Interviewer: What is the target?

Designer: A beta-hydroxyacyl-ACP dehydratase from Planctomycetales, possibly one domain of the full protein.

Interviewer: The target sequence is MPPPLLYDLSTFDENSPLFDIEAIRQINPQRFEMEQLTAVLHVDTELNGVVGYKDITENEFWARGHMPGYPIMPGVVICEAMAQLAGFFARKFDLLGGDYIGFGGMDKVRFRAPVYPNSRLFLMAQCVSIRARKLATFQFQGIVNGEMVASGEMIGAAINRL

We start from this 83-residue minibinder: SKEDMDEFLDLSFDSMKRMAQEILSSPNATPEEKKEARELFDEFVDIFVEFKRNGGLGMDFEEIYKRVVKIQERLLSLLISIH

Modelled complex:
Amino acid sequence: MPPPLLYDLSTFDENSPLFDIEAIRQINPQRFEMEQLTAVLHVDTELNGVVGYKDITENEFWARGHMPGYPIMPGVVICEAMAQLAGFFARKFDLLGGDYIGFGGMDKVRFRAPVYPNSRLFLMAQCVSIRARKLATFQFQGIVNGEMVASGEMIGAAINRL
Amino acid sequence: SKEDMDEFLDLSFDSMKRMAQEILSSPNATPEEKKEARELFDEFVDIFVEFKRNGGLGMDFEEIYKRVVKIQERLLSLLISIH
């Protein structure tokens, strides 16, 4: 049974992101094949939520090999895109502090439908708890063409360079 | 007061976000005007985050107020010019 949607996507103009790729690159360190977040559409400082998307192309690094002749976005790459969205919000709005936001774990992850090239994967995350200002739990959802394709929880952890 | 500044920044966040989104969605705004709207909103977010980090400890509240009002005025001016 899919969870209720975190945000109503119809309220956002996907063609007019609040943070474009240049703004994302100023916060997120990933580059080249590891860039898995195209734009941020909305930020919610009351519930600590964020909405964005990744455009899925035929030229993704996984498309040739996952699977040959039948490209499908790997579930772990969907999770990486979610981590980049949650990490962007956590760093931009200083939720945790630290030099980096690390990927601390996942729970309740469901992949509900395949994600194909030539699609827009909407990504939504909302922080549901913060512990000791060093650990944040985010609920996340992925949506393509109005259908929830992924959901779960992930933990972000503040990491300092010692 | 700290509480007054907290409330001011919260109300300003919603107002600034809406103004920026309106400029960004406007067919009458040039790419340069849209870039400026993003930069102005980003500047406000920096102020907002800095204040919220520790309740404004060590910050000049009057200077913060003036900086925020300047951003708001520039966003409003841009909105008027593209309406």
């Amino acid at each position: 049974m899919p969870p209720p949607l975190l945000y109503d996507l119809s309220t956002f103009d996907e063609n007019s992101p609040l943070f474009d790729i240049e703004a994302i690159r100023q916060i997120n360190p990933q580059r080249f094949e590891m860039e898995q977040l195209t734009a941020v559409l909305h930020v919610d400082t009351e519930l600590n939520g964020v909405v964005g998307y990744k455009d899925i192309t035929e030229n993704e690094f996984w498309a040739r090999g996952h699977m040959p002749g039948y490209p499908i976005m790997p579930g772990v790459v969907i999770c990486e895109a979610m981590a980049q969205l949650a990490g962007f919000f956590a760093r931009k709005f200083d939720l945790l502090g630290g030099d980096y936001i690390g990927f601390g774990g996942m729970d309740k992850v469901r992949f509900r439908a395949p994600v194909y090239p030539n699609s827009r994967l909407f990504l939504m995350a909302q922080c549901v708890s913060i512990r000791a200002r060093k650990l944040a739990t985010f609920q996340f959802q992925g949506i393509v063409n109005g259908e929830m394709v992924a959901s779960g929880e992930m933990i972000g952890a503040a990491i300092n360079r010692l | 007061s700290k509480e007054d500044m907290d409330e001011f920044l919260d109300l300003s966040f919603d107002s600034m976000k809406r103004m920026a989104q309106e400029i960004l969605s406007s067919p009458n705004a040039t790419p340069e005007e849209k870039k400026e709207a993003r930069e102005l909103f980003d500047e406000f977010v920096d102020i907002f985050v800095e204040f919220k980090r520790n309740g404004g400890l060590g910050m000049d509240f009057e200077e913060i107020y003036k900086r925020v009002v300047k951003i708001q005025e520039r966003l409003l001016s841009l909105l008027i010019s593209i309406h």

Where does it sit?

Designer: Its first two helices cover the target's loop around L18, the strand from L41 to V43 with nearby T45, and the helix end at K92 and F93. All structures and binding effects here are computed, not measured, and may be mistaken.

Interviewer: What does R38E, in the binder's second helix, do?

Designer: It is predicted to weaken binding. R38 hydrogen-bonds to the backbone of the target's P17, and with glutamate the binder cannot be placed reliably. Glutamate cannot donate a hydrogen bond to a backbone carbonyl, which may explain the loss. The starting sequence remains our working design.

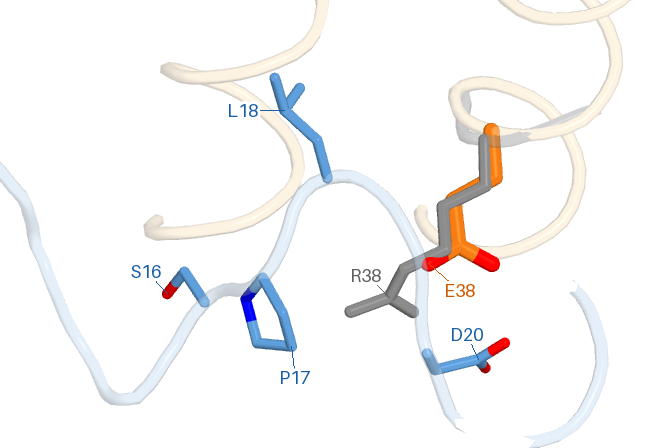
R38E laid onto the earlier pose near target S16, P17, L18 and D20, with the old side chain gray, the new one orange and target residues blue. Each close-up shows one of several predicted models, with close polar atoms joined by dashes; the discussion ignores those that don't recur across predictions.

Interviewer: And F13A, in the first helix?

Designer: That design scores below the working design. The F13 ring rests against the target's V43, T45 and F93. Alanine probably leaves that largely nonpolar patch uncovered, and the binding position becomes uncertain. F13 stays.

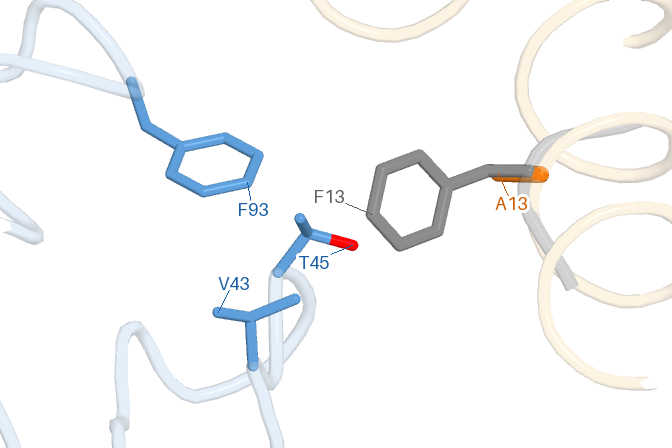
F13A laid onto the earlier pose, with target V43, T45 and F93.

Interviewer: What about L76D, in the third helix?

Designer: Predicted binding is greatly improved, and this becomes the working design. Neither leucine nor aspartate makes lasting contact with the target here. Elsewhere, the binder's F41 gains a contact with target V43. The helices may settle differently, but the contacts don't really explain so large a gain.

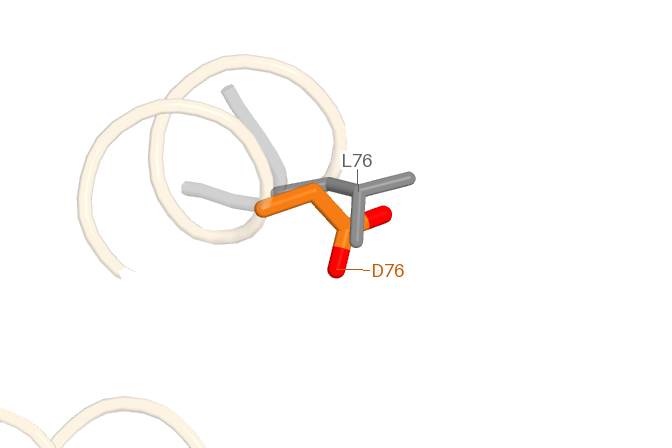
L76D, with no target residue close enough to be drawn.

Interviewer: What happens with F41N, in the second helix?

Designer: It is predicted to diminish binding sharply. F41 lies against the target's L18, F19 and V43, all hydrophobic. A small, polar asparagine seems a poor substitute for the ring, and no dependable arrangement of the complex emerges. We keep F41.

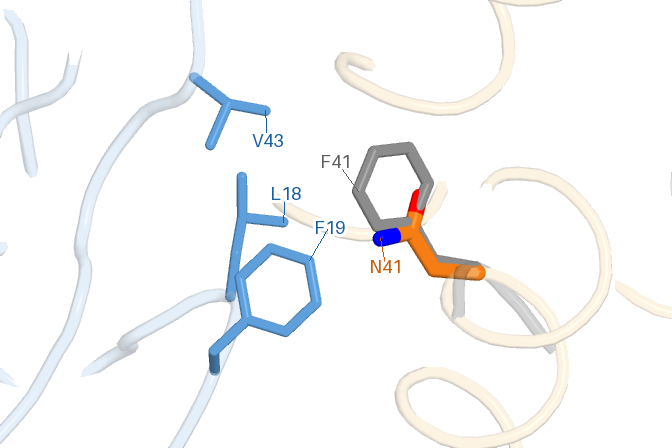
F41N laid onto the earlier pose, with target L18, F19 and V43.

Interviewer: How does K17Q fare, in the first helix?

Designer: It is predicted to strengthen binding. Lysine touches the target's L18 and H42 and hydrogen-bonds to the V43 backbone. Glutamine keeps all that, lies against V43 and adds a hydrogen bond to H42. The binder's Q21 also trades its L18 contact for hydrogen bonds to target H42 and the L41 backbone. Binder R38 loses a contact with L18, and binder D14 no longer sits near the like-charged target E46.

An amide can both donate and accept hydrogen bonds, which probably suits this strand edge. K17Q joins the working design.

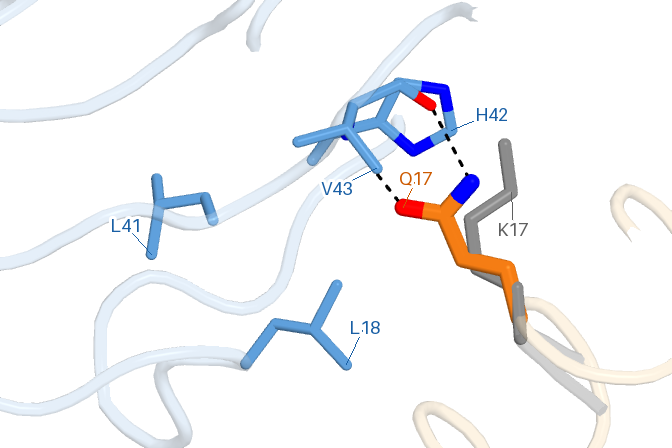
K17Q with target L18, L41, H42 and V43.

Interviewer: And V45W, in the second helix?

Designer: Predicted binding is heavily reduced, so valine stays. It sits against the target's K92 and F93. Tryptophan also reaches F19 and V43 and hydrogen-bonds to the K92 backbone. Although other contacts form too, the binder's Q21 loses its bond to H42, and its L24 lets go of target S16 and L18. The bulky ring may be levering the first helix out of place.

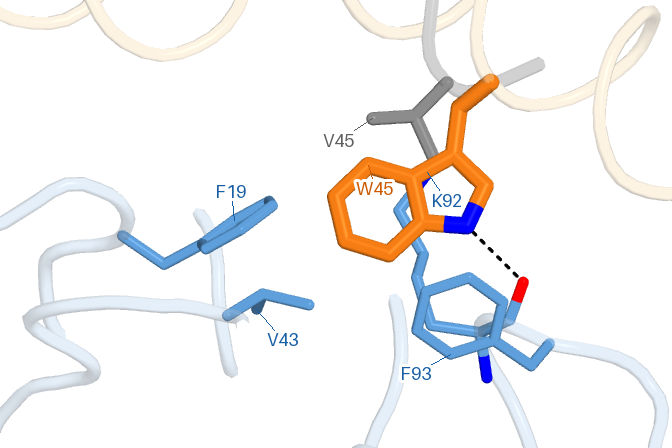
V45W with target F19, V43, K92 and F93.

Interviewer: What comes of L24M/F41L/V49K/R53A?

Designer: It scores far below the working design and is dropped. Beforehand, L24 touches target L18 and hydrogen-bonds through its backbone to S16, F41 covers its hydrophobic patch, V49 meets target F93, and R53 forms a salt bridge with target D94. Afterward, the placement is too uncertain to read contacts. Losing a ring, charging a nonpolar contact and removing a salt bridge could each hurt, but their effects can't be separated.

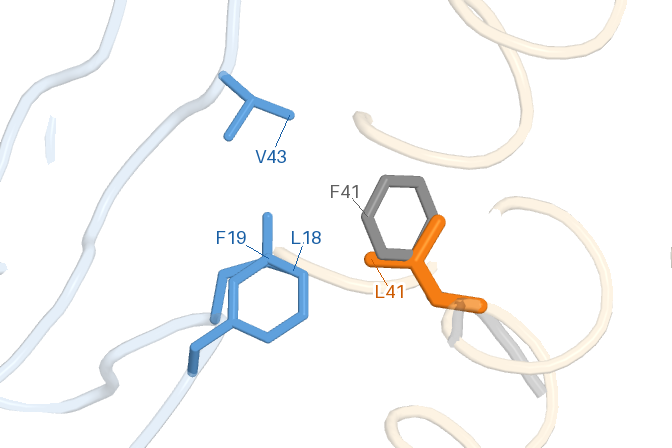
F41L laid onto the earlier pose, with target L18, F19 and V43.

Interviewer: What about Q21K, in the first helix?

Designer: Predicted binding is essentially unchanged. Glutamine hydrogen-bonds to the target's H42 and L41 backbone. Lysine keeps only the bond to H42 but also lies along that histidine, a contact the binder's Q17 gives up. It looks like an even trade, and the working design keeps Q21.

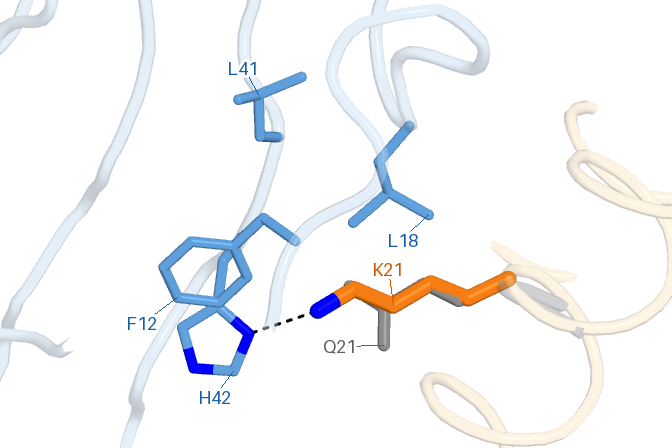
Q21K with target F12, L18, L41 and H42.

Interviewer: And V45I/V49S/F61L/K66V?

Designer: Together they are predicted to weaken binding, so none is kept. I45 meets the target's K92 and F93 just as valine does. S49 still touches F93 and adds a hydrogen bond to the K92 backbone, while positions 61 and 66, in the third helix, remain off the interface. Serine offers less nonpolar surface, and F61L might disturb the binder's fold, but the contacts don't identify a cause.

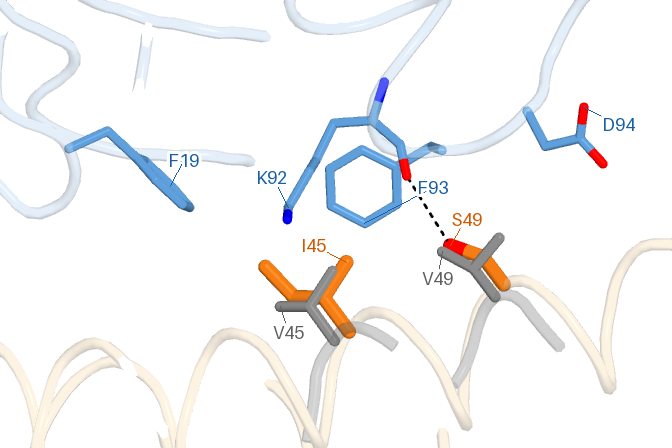
V45I and V49S with target F19, K92, F93 and D94.

Interviewer: How does Q21K/V45I/N54K/Q72K compare?

Designer: This combination is predicted to boost binding, and all four mutations enter the working design. K21 again lies along target H42 and bonds to it, giving up the L41 backbone. I45 retains K92 and F93, and neither K54 nor K72 steadily contacts the target. The binder's Q17 stops resting against H42, and its D46 loses a salt bridge to K92.

Q21K alone makes little difference. A snugger isoleucine or the added positive charge might help, but no single mutation can take the credit.

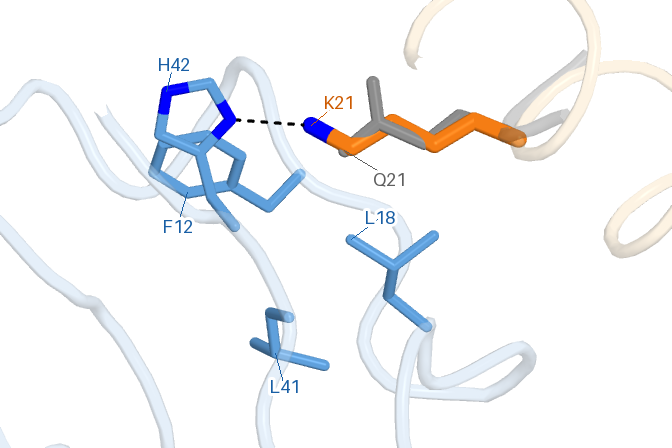
Q21K with target F12, L18, L41 and H42.

Interviewer: What does E7L/Q17M/K21Q/I45L do?

Designer: Predicted binding is much reduced, and the working design stands. M17 touches the target's L18 and H42 but lacks glutamine's hydrogen bonds, and Q21 only grazes the strand. L45 adds a contact with target F19, while position 7 stays off the interface. The binder's F41 loses V43, and its R53 comes up against the like-charged target R133. Losing the hydrogen bonds to the strand is a plausible contributor, though not an isolated one.

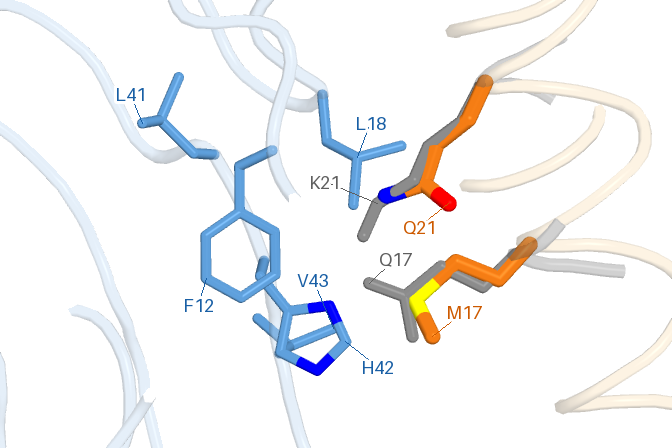
Q17M and K21Q with target F12, L18, L41, H42 and V43.

Interviewer: And F13N?

Designer: It is predicted to weaken binding severely. Asparagine touches target T45 and hydrogen-bonds to it, but loses the ring's contacts with V43 and F93. New contacts from the binder's K21 and F48 don't compensate. As with alanine, the likely problem is too little hydrophobic bulk, so F13 remains.

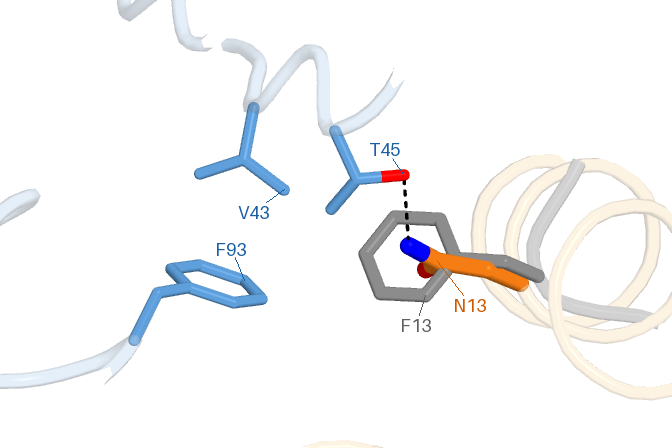
F13N with target V43, T45 and F93.

Interviewer: What about Q17M/K21L/E39K/V49S?

Designer: That design scores far below the working design and is set aside, with no trustworthy placement on the target. Methionine and leucine cannot supply the side-chain hydrogen bonds that Q17 and K21 make to the strand, and serine shrinks the side chain facing target F93. E39 has no steady contact to lose. Any of the four could contribute.

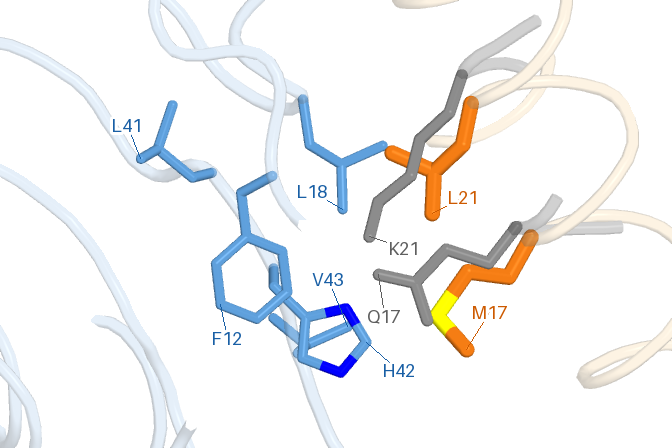
Q17M and K21L with target F12, L18, L41, H42 and V43.

Interviewer: How does F13M/Q17H/K21D/L24I fare?

Designer: It is predicted to diminish binding greatly, so it isn't adopted. H17 preserves the hydrogen bonds to the target's H42 and V43 backbone, though it leaves L18. M13 reaches only T45, D21 loses H42 and merely brushes L18, and I24 keeps the backbone bond to S16 but leans on that serine instead of L18. Preserving the bonds at position 17 seems insufficient when so much surrounding contact goes.

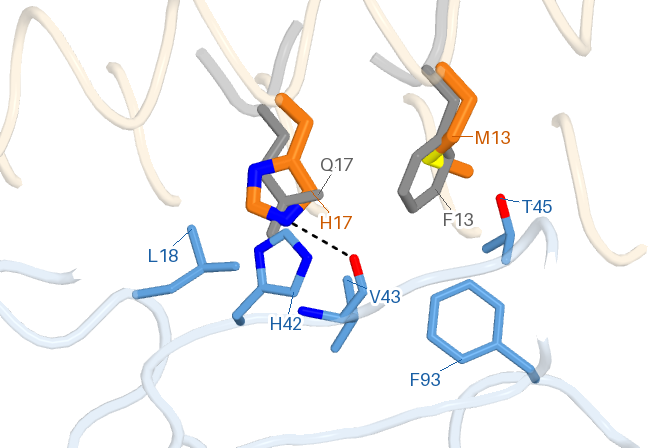
Q17H and F13M with target L18, H42, V43, T45 and F93.

Interviewer: And F13N/Q17R/D42A/R53F?

Designer: Predicted binding is steeply reduced, and the binder's position is unresolved. F13N is already costly alone. Arginine replaces the amide facing the strand, while D42A and R53F remove the charges that pair with target K92 and D94. We can't tell what those three add to the loss, and the working design stays.

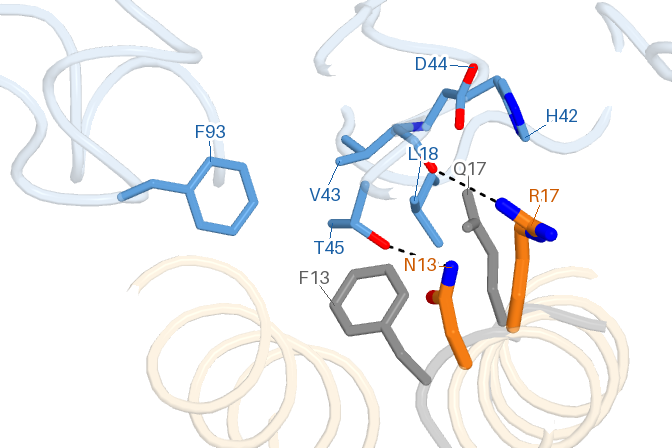
Q17R and F13N laid onto the earlier pose, with target L18, H42, V43, D44, T45 and F93.

Interviewer: Which design is best overall?

Designer: The one carrying K17Q/Q21K/V45I/N54K/Q72K/L76D. It scores far above the start, and its interface is predicted with confidence.

Its sequence is SKEDMDEFLDLSFDSMQRMAKEILSSPNATPEEKKEARELFDEFIDIFVEFKRKGGLGMDFEEIYKRVVKIKERLDSLLISIH

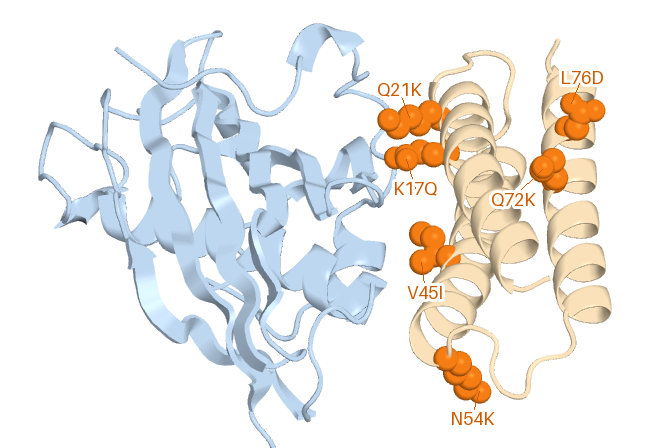
The whole final complex, with the target pale blue, the binder pale orange and side chains that differ from the start as orange spheres.

Interviewer: So what does this target want from a binder?

Designer: The predictions favor large hydrophobic side chains at binder positions 13 and 41, with F13 covering target V43, T45 and F93, and F41 covering L18, F19 and V43. They favor glutamine at 17 for hydrogen bonds to the target strand, lysine or glutamine at 21 beside H42, and arginine at 38 for the P17 backbone. Position 45 suits a compact branched side chain against K92 and F93.

The best design also keeps nonpolar contacts from L24, F48 and V49, and salt bridges from D42 and R53 to target K92 and D94, though none is tested alone. Away from the interface, aspartate is favored over leucine at 76, for unclear reasons.

The predictions argue against small or polar replacements for F13 and F41, glutamate at 38 and tryptophan at 45. Less certainly, they argue against giving up the hydrogen bonds at 17 and 21.